# Designing a minibinder against a DUF192 domain

A phenylalanine on one of the target's strands offered a binder both an aromatic ring to pack against and a backbone to pair with. The target was a DUF192 domain-containing protein from a Candidatus Woesearchaeota archaeon, and the binder had 69 residues.

Target sequence: MAMKNITRKSKLAECAVMCTSPLQKARGLIFRRRIKDEAYLFIFEKEAYVPLHMLFVFFPIDVLYLDGRKKVVEMKECFAPFAFYQPQKKARYVIELPAGTVKISRTRIGDAISF

Starting binder: REAVEELAEQLTLEEKIALIEKKGVKVYLEEKDGEQVFQFEKDGKKISPEEALEIFIEALEDELEEREQ

Here is the predicted structure of the unmutated complex.
Amino acid sequence: MAMKNITRKSKLAECAVMCTSPLQKARGLIFRRRIKDEAYLFIFEKEAYVPLHMLFVFFPIDVLYLDGRKKVVEMKECFAPFAFYQPQKKARYVIELPAGTVKISRTRIGDAISF
Amino acid sequence: REAVEELAEQLTLEEKIALIEKKGVKVYLEEKDGEQVFQFEKDGKKISPEEALEIFIEALEDELEEREQ
């Protein structure tokens, strides 16, 4: 299923990898060289602050934080290798994308995402 | 090899750090240009992320071996 920014009429990824459990979410990035044409989608049962880390991830990514209405509430563009990020807003969904995808898709705070 | 990757994917951040630290590597966050970035030291000297990964893999292998006992 393709992931799209409805507001901007742009594509974010050709397919989304659904990570609905802690075991599945841990597999995504640690041993990969980079992500291509995929998004990693993390779904939470309720809104929460979701700190992220890039321990043993050797390439940057873009991150979107969405509320329960699938609206972008926070973004972290070009999240660096080995970095840690504490978000300022609660999220229901977290999306990990190839670095540069936010810029190319013209994604902004408040945009609606479909998946 | 696949078992190593599966174990790593199951660990929390804190559990990963604990395994690395068992190998004598200090893991800490250092602020660089407004971002917090993991750094690694062994024997009082900074080591590369690549070397830290090699040590982490060794720690994972040791952990798998202990669980089989």

That phenylalanine, target F82, paired with the binder's second strand, while the binder's helices covered target F31, L55, F56 and F58. All structures and effects on binding were computed, not measured. Each variant was compared with the parent sequence, the best design up to that point.

## 1. E9→Q

Binder E9, in the first helix, lay against target R27. Replacing it with glutamine was predicted to be neutral, and the parent stayed. Q9 only grazed the target loop around K25 to I30, suggesting that the negative charge had contributed little.

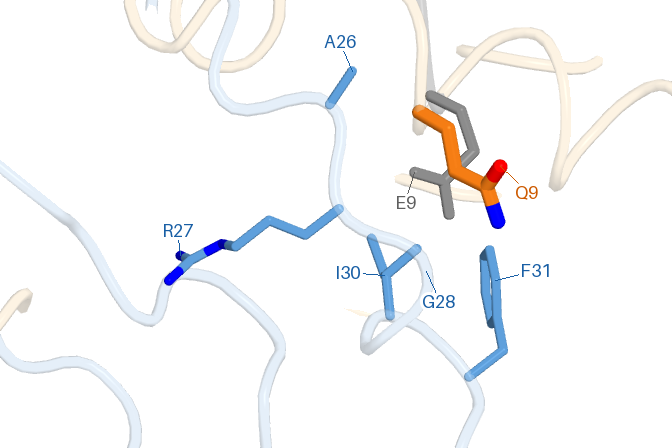
E9→Q beside target A26, R27 and I30, with the old side chain gray, the new one orange and target residues blue. These views use one predicted model apiece and draw its polar contacts as dashes; some don't hold up in repeat predictions, and the text doesn't count them.

## 2. F38→E

Binder F38 packed against target H53, L55 and F82 and shared backbone hydrogen bonding with F82. Glutamate here was predicted to be strongly deleterious. The complex could no longer be modelled with confidence, plausibly because a carboxylate is costly to bury among largely nonpolar neighbours.

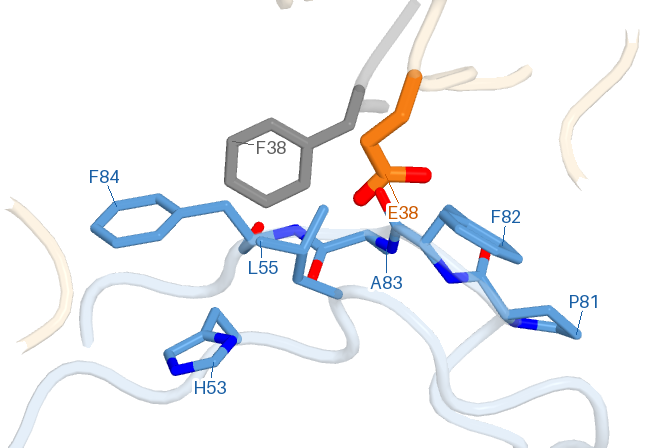
F38→E, laid onto the parent's pose, near target H53, L55 and F82.

## 3. F38→S

Serine, small and uncharged, replaced the same ring over target H53, L55 and F82. This variant was also predicted to bind far more weakly, and had no reliable pose. Charge alone therefore could not explain both results. Either replacement retained the backbone groups for strand pairing, so the loss of hydrophobic bulk was the likely common cause.

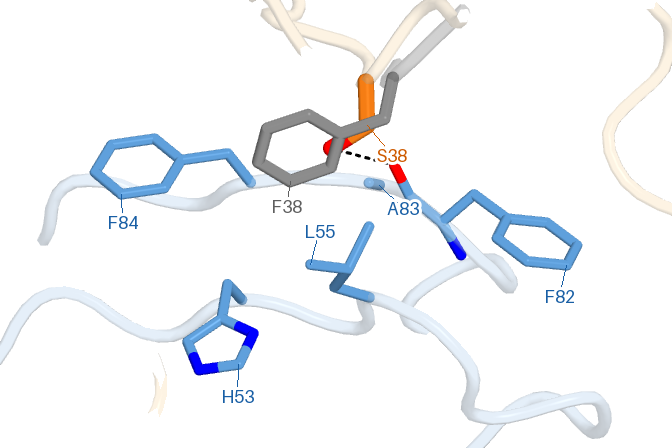
F38→S near target H53, L55 and F82.

## 4. E5→W, E9→D and F40→Y

In the parent, binder E5 touched target F31, E9 touched R27, and F40 rested on L55, F56 and F82. Together the mutations were predicted to be highly deleterious, leaving the binding mode uncertain. A bulky tryptophan, a helix-weakening aspartate or a buried tyrosine hydroxyl could each have been responsible.

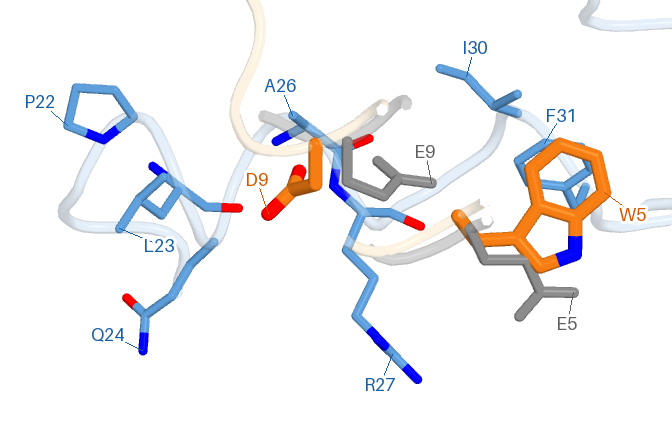
E5→W and E9→D, laid onto the parent's pose, near target R27, I30 and F31.

## 5. K16→M

Binder K16, in the second helix, packed against target L55. With methionine, the binder was predicted to bind more tightly, and this became the parent sequence. M16 kept L55 and also reached target F56. Methionine is long and flexible like lysine but lacks its charged tip, which probably suited this greasy patch.

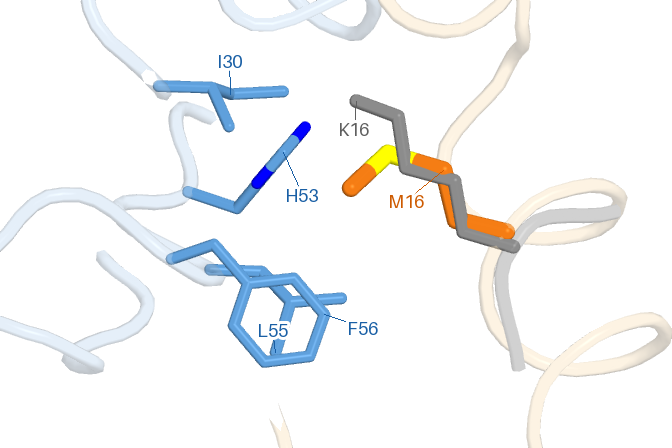
K16→M among target I30, H53, L55 and F56.

## 6. M16→Q and D33→N

Binder M16 sat on target L55 and F56, whereas D33, in a loop, had no persistent contact. The pair was predicted to be deleterious and was dropped. Q16 merely brushed target I30, H53 and L55, and N33 remained unengaged. A polar amide at position 16 was the likelier cause, consistent with the lysine comparison, though the loop mutation was not tested alone.

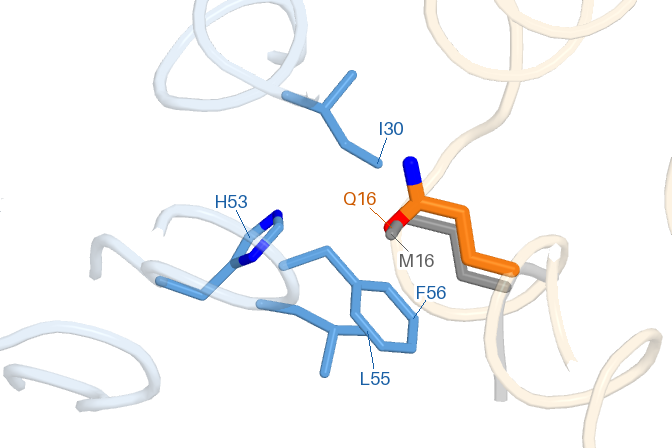
M16→Q near target I30, H53, L55 and F56.

## 7. Q36→M

Binder Q36 packed against target F84 and hydrogen-bonded to it through the backbone. Methionine made no appreciable difference to predicted binding, so glutamine stayed. The backbone bond survived, while the F84 packing disappeared, as did a contact between binder P49 and target F58. This position seemed to work mainly through its main chain.

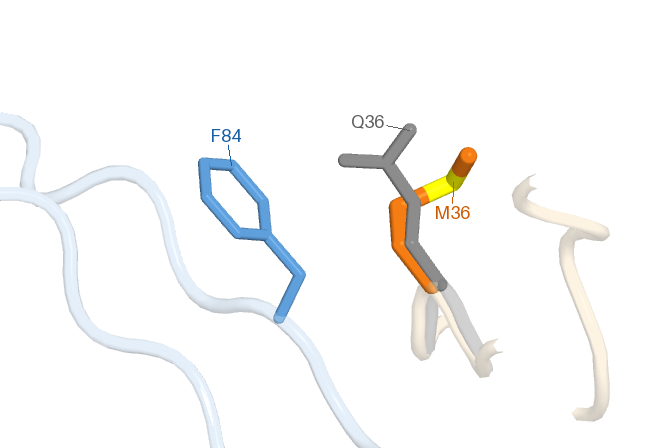
Q36→M next to target F84.

## 8. E35→Q and E50→Y

Binder E35 formed a salt bridge with target K76, and E50, in the third helix, lay against target F58. The combination was predicted to be beneficial and became the parent sequence.

Q35 packed against target K76 and A80 and hydrogen-bonded to the backbone of C78 and A80, while Y50 kept the F58 contact. Binder V37 gained target A83, and binder L13 and F38 gained F84, although F38 left H53. An amide can donate hydrogen bonds that a carboxylate cannot, and tyrosine offers a phenylalanine a broad packing face. Either or both could have explained the gain.

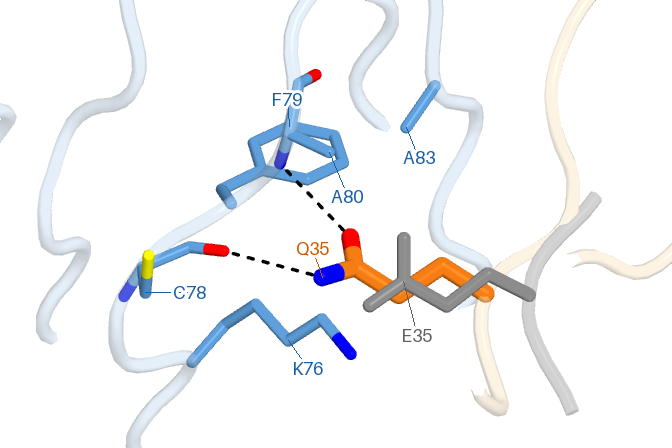
E35→Q beside target K76, C78 and A80.

## 9. P49→Q and L53→F

Binder P49 touched target F82, and L53 packed against target F56 and F58. These mutations were predicted to be neutral and were not kept. Q49 still met F82. Binder F53 and I57 now reached target F31, while binder L13 lost F84. The larger ring was apparently accommodated without net benefit.

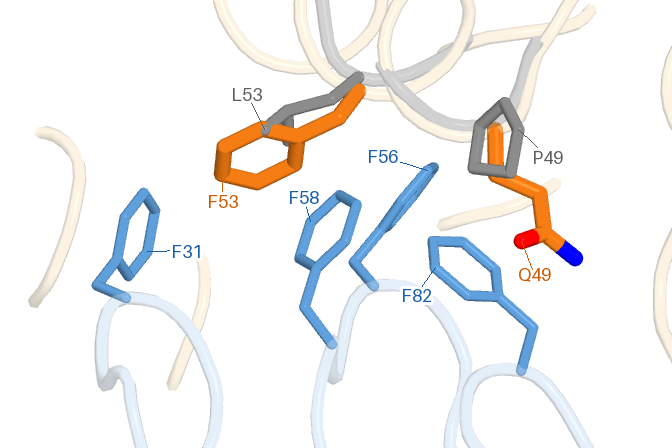
P49→Q and L53→F against target F31, F56, F58 and F82.

## 10. P49→E and L53→M

Glutamate and methionine replaced the same binder residues, P49 over target F82 and L53 over target F56 and F58. Predicted binding was essentially unchanged, and so was the parent. E49 retained F82, and M53 spanned target F31, F56 and F58. Position 49 seemed tolerant of polarity, and position 53 of different hydrophobic shapes.

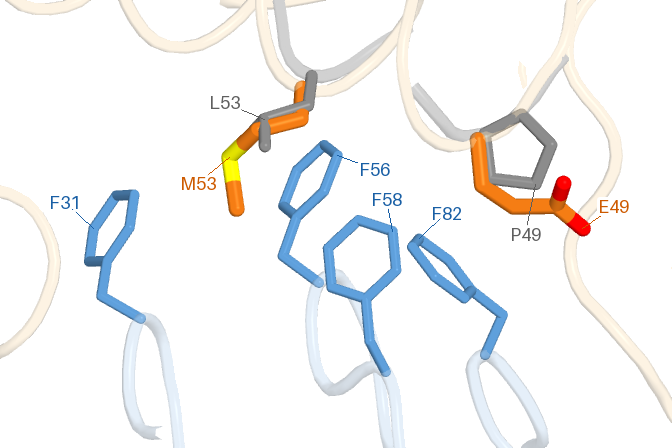
P49→E and L53→M against target F31, F56, F58 and F82.

## 11. Q35→R

Binder Q35 nestled against target K76 and A80, bonding to the C78 and A80 backbone. The arginine variant was predicted to bind more weakly. R35 lost those hydrogen bonds and scarcely reached A80. Along the strand, binder V37 lost target A83 and F38 traded F84 for H53, while binder I57 gained target F31. Arginine was probably too long for the niche, and its charge may have been unwelcome near K76.

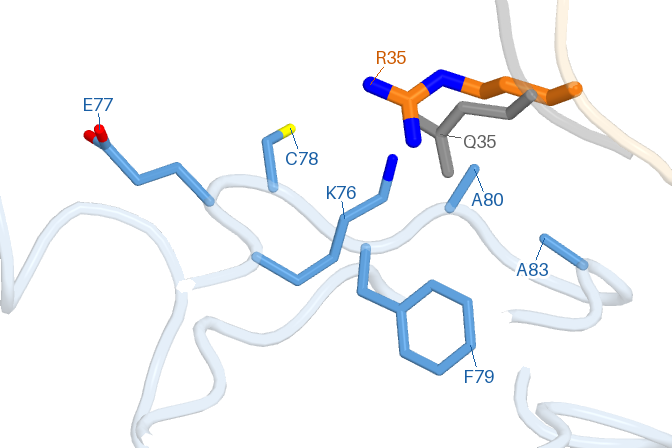
Q35→R near target K76, C78 and A80.

## 12. Q35→F and A52→W

This variant replaced binder Q35, with its hydrogen bonds to target C78 and A80, and A52, which had touched target F56 in the starting design. The predicted effect was severely deleterious, and no dependable pose emerged. Phenylalanine could not have supplied the amide's bonds, and tryptophan may have crowded the binder's core or the interface, but their effects were not separated.

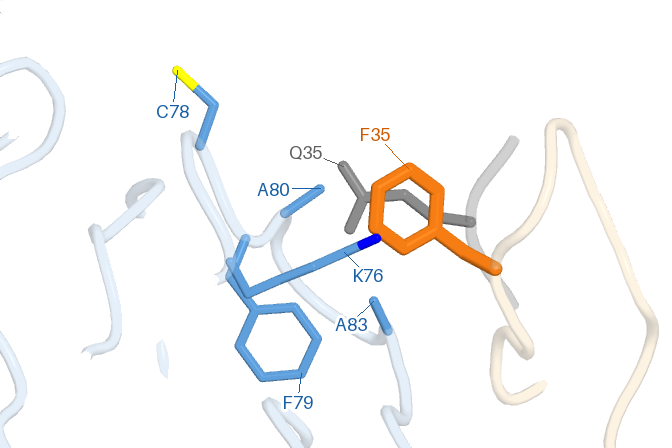
Q35→F near target K76, C78 and A80.

## 13. L13→A

Binder L13, in the second helix, packed against target H53 and F84. Trimming it to alanine was predicted to be neutral, and the parent stood. A13 still touched H53 but not F84; binder M16 also lost target F56, and binder F40 lost L55. The contacts did not explain why these losses cost so little.

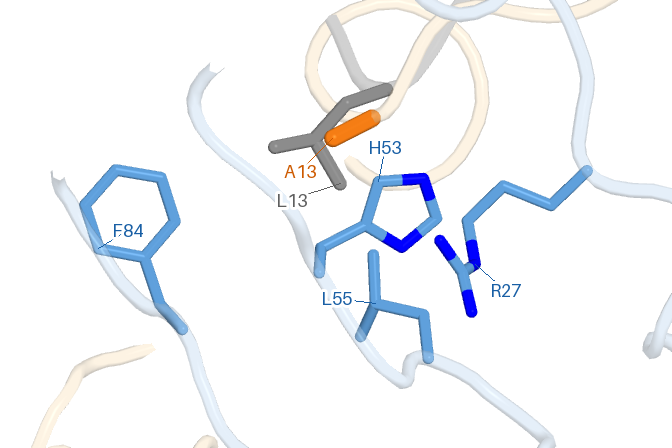
L13→A near target H53, L55 and F84.

## 14. E9→R, L13→A and P49→H

In the parent, binder E9 skimmed target K25 and I30, L13 lay on H53 and F84, and P49 touched F82. This variant was predicted to bind more tightly and became the parent sequence.

H49 contacted both target F58 and F82, and A13 kept H53. Binder I20 lost target F56, and binder F40 lost L55. R9 came close to target R32, a like-charge approach that offered no obvious benefit. Histidine's ring may have helped between the phenylalanines, but only L13→A had been tested alone, so the gain belonged to the combination.

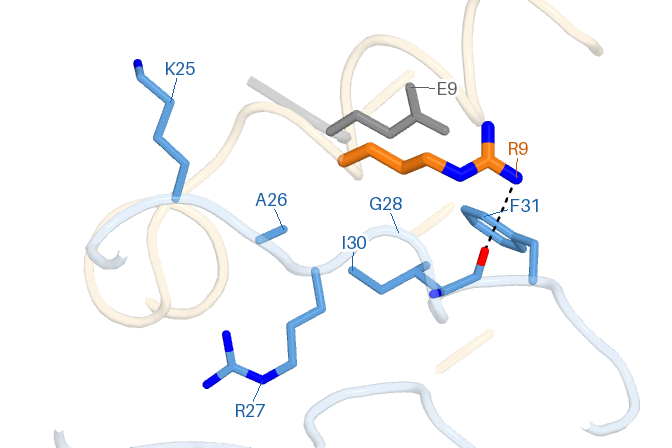
E9→R beside target K25, R27, I30 and F31.

## 15. L53→M and I57→V

Binder L53 now spanned target F31, F56 and F58, and I57 also touched F31. The pair was predicted to be neutral and was not adopted. M53 held F56 and F58, but neither it nor the shorter V57 maintained contact with F31. Binder T12 also lost target K25. These contacts appeared to be dispensable.

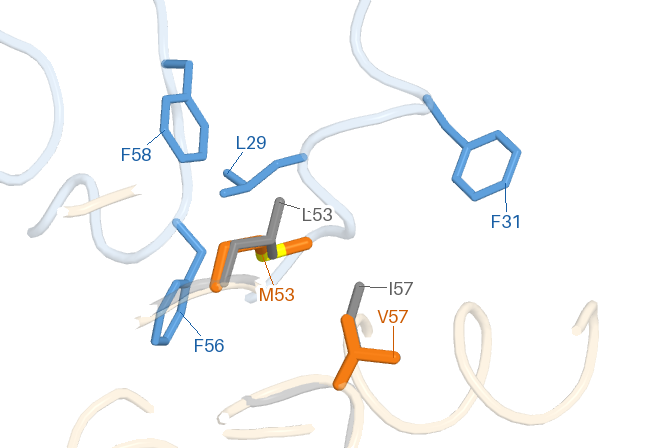
L53→M and I57→V near target F31, F56 and F58.

## 16. L53→M

Methionine alone replaced binder L53 over target F31, F56 and F58. Predicted binding again held level, and leucine was retained. M53 touched the same phenylalanines, though binder T12 again lost target K25. With I57 present the F31 contact persisted, suggesting that valine had caused its loss in variant 15.

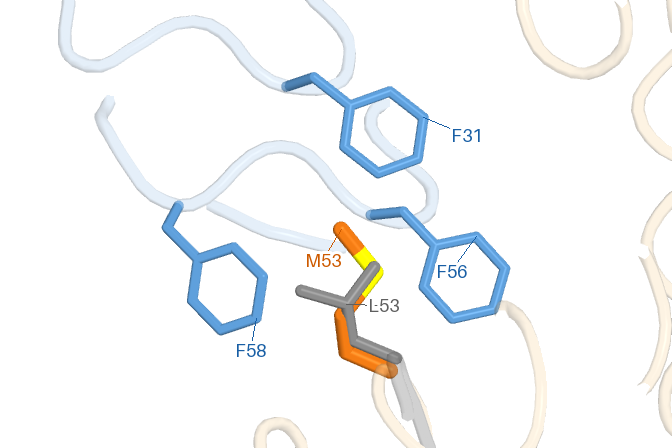
L53→M against target F31, F56 and F58.

## What this target wants

The best design was variant 14, carrying E9→R, L13→A, K16→M, E35→Q, P49→H and E50→Y. It was predicted to bind far more tightly than the starting binder, with a confidently modelled interface.

Final binder: REAVEELARQLTAEEMIALIEKKGVKVYLEEKDGQQVFQFEKDGKKISHYEALEIFIEALEDELEEREQ

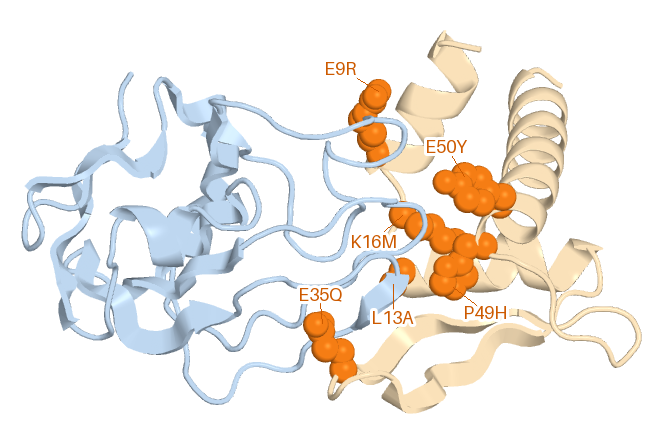
The final complex, with the target pale blue, the binder pale orange and side chains that differ from the start as orange spheres.

The predictions favored a binder strand paired with target F82 and F84 through the backbones of positions 38 and 36. Position 38 needed a large hydrophobic side chain, with phenylalanine covering target L55, F82 and F84. At position 35, glutamine suited the backbone of target C78 and A80, and at position 16, methionine suited the patch around target I30, L55 and F56.

Binder F40, H49, Y50 and F56 added rings against the cluster of target F56, F58 and F82, although their individual contributions were not isolated. Position 53 accepted leucine, methionine or phenylalanine, and the side chains at 9, 13 and 36 tolerated change.

The predictions argued against glutamate or serine at 38, arginine at 35, and lysine or probably glutamine at 16. They also disfavored combining Q35→F with A52→W, or E5→W with E9→D and F40→Y.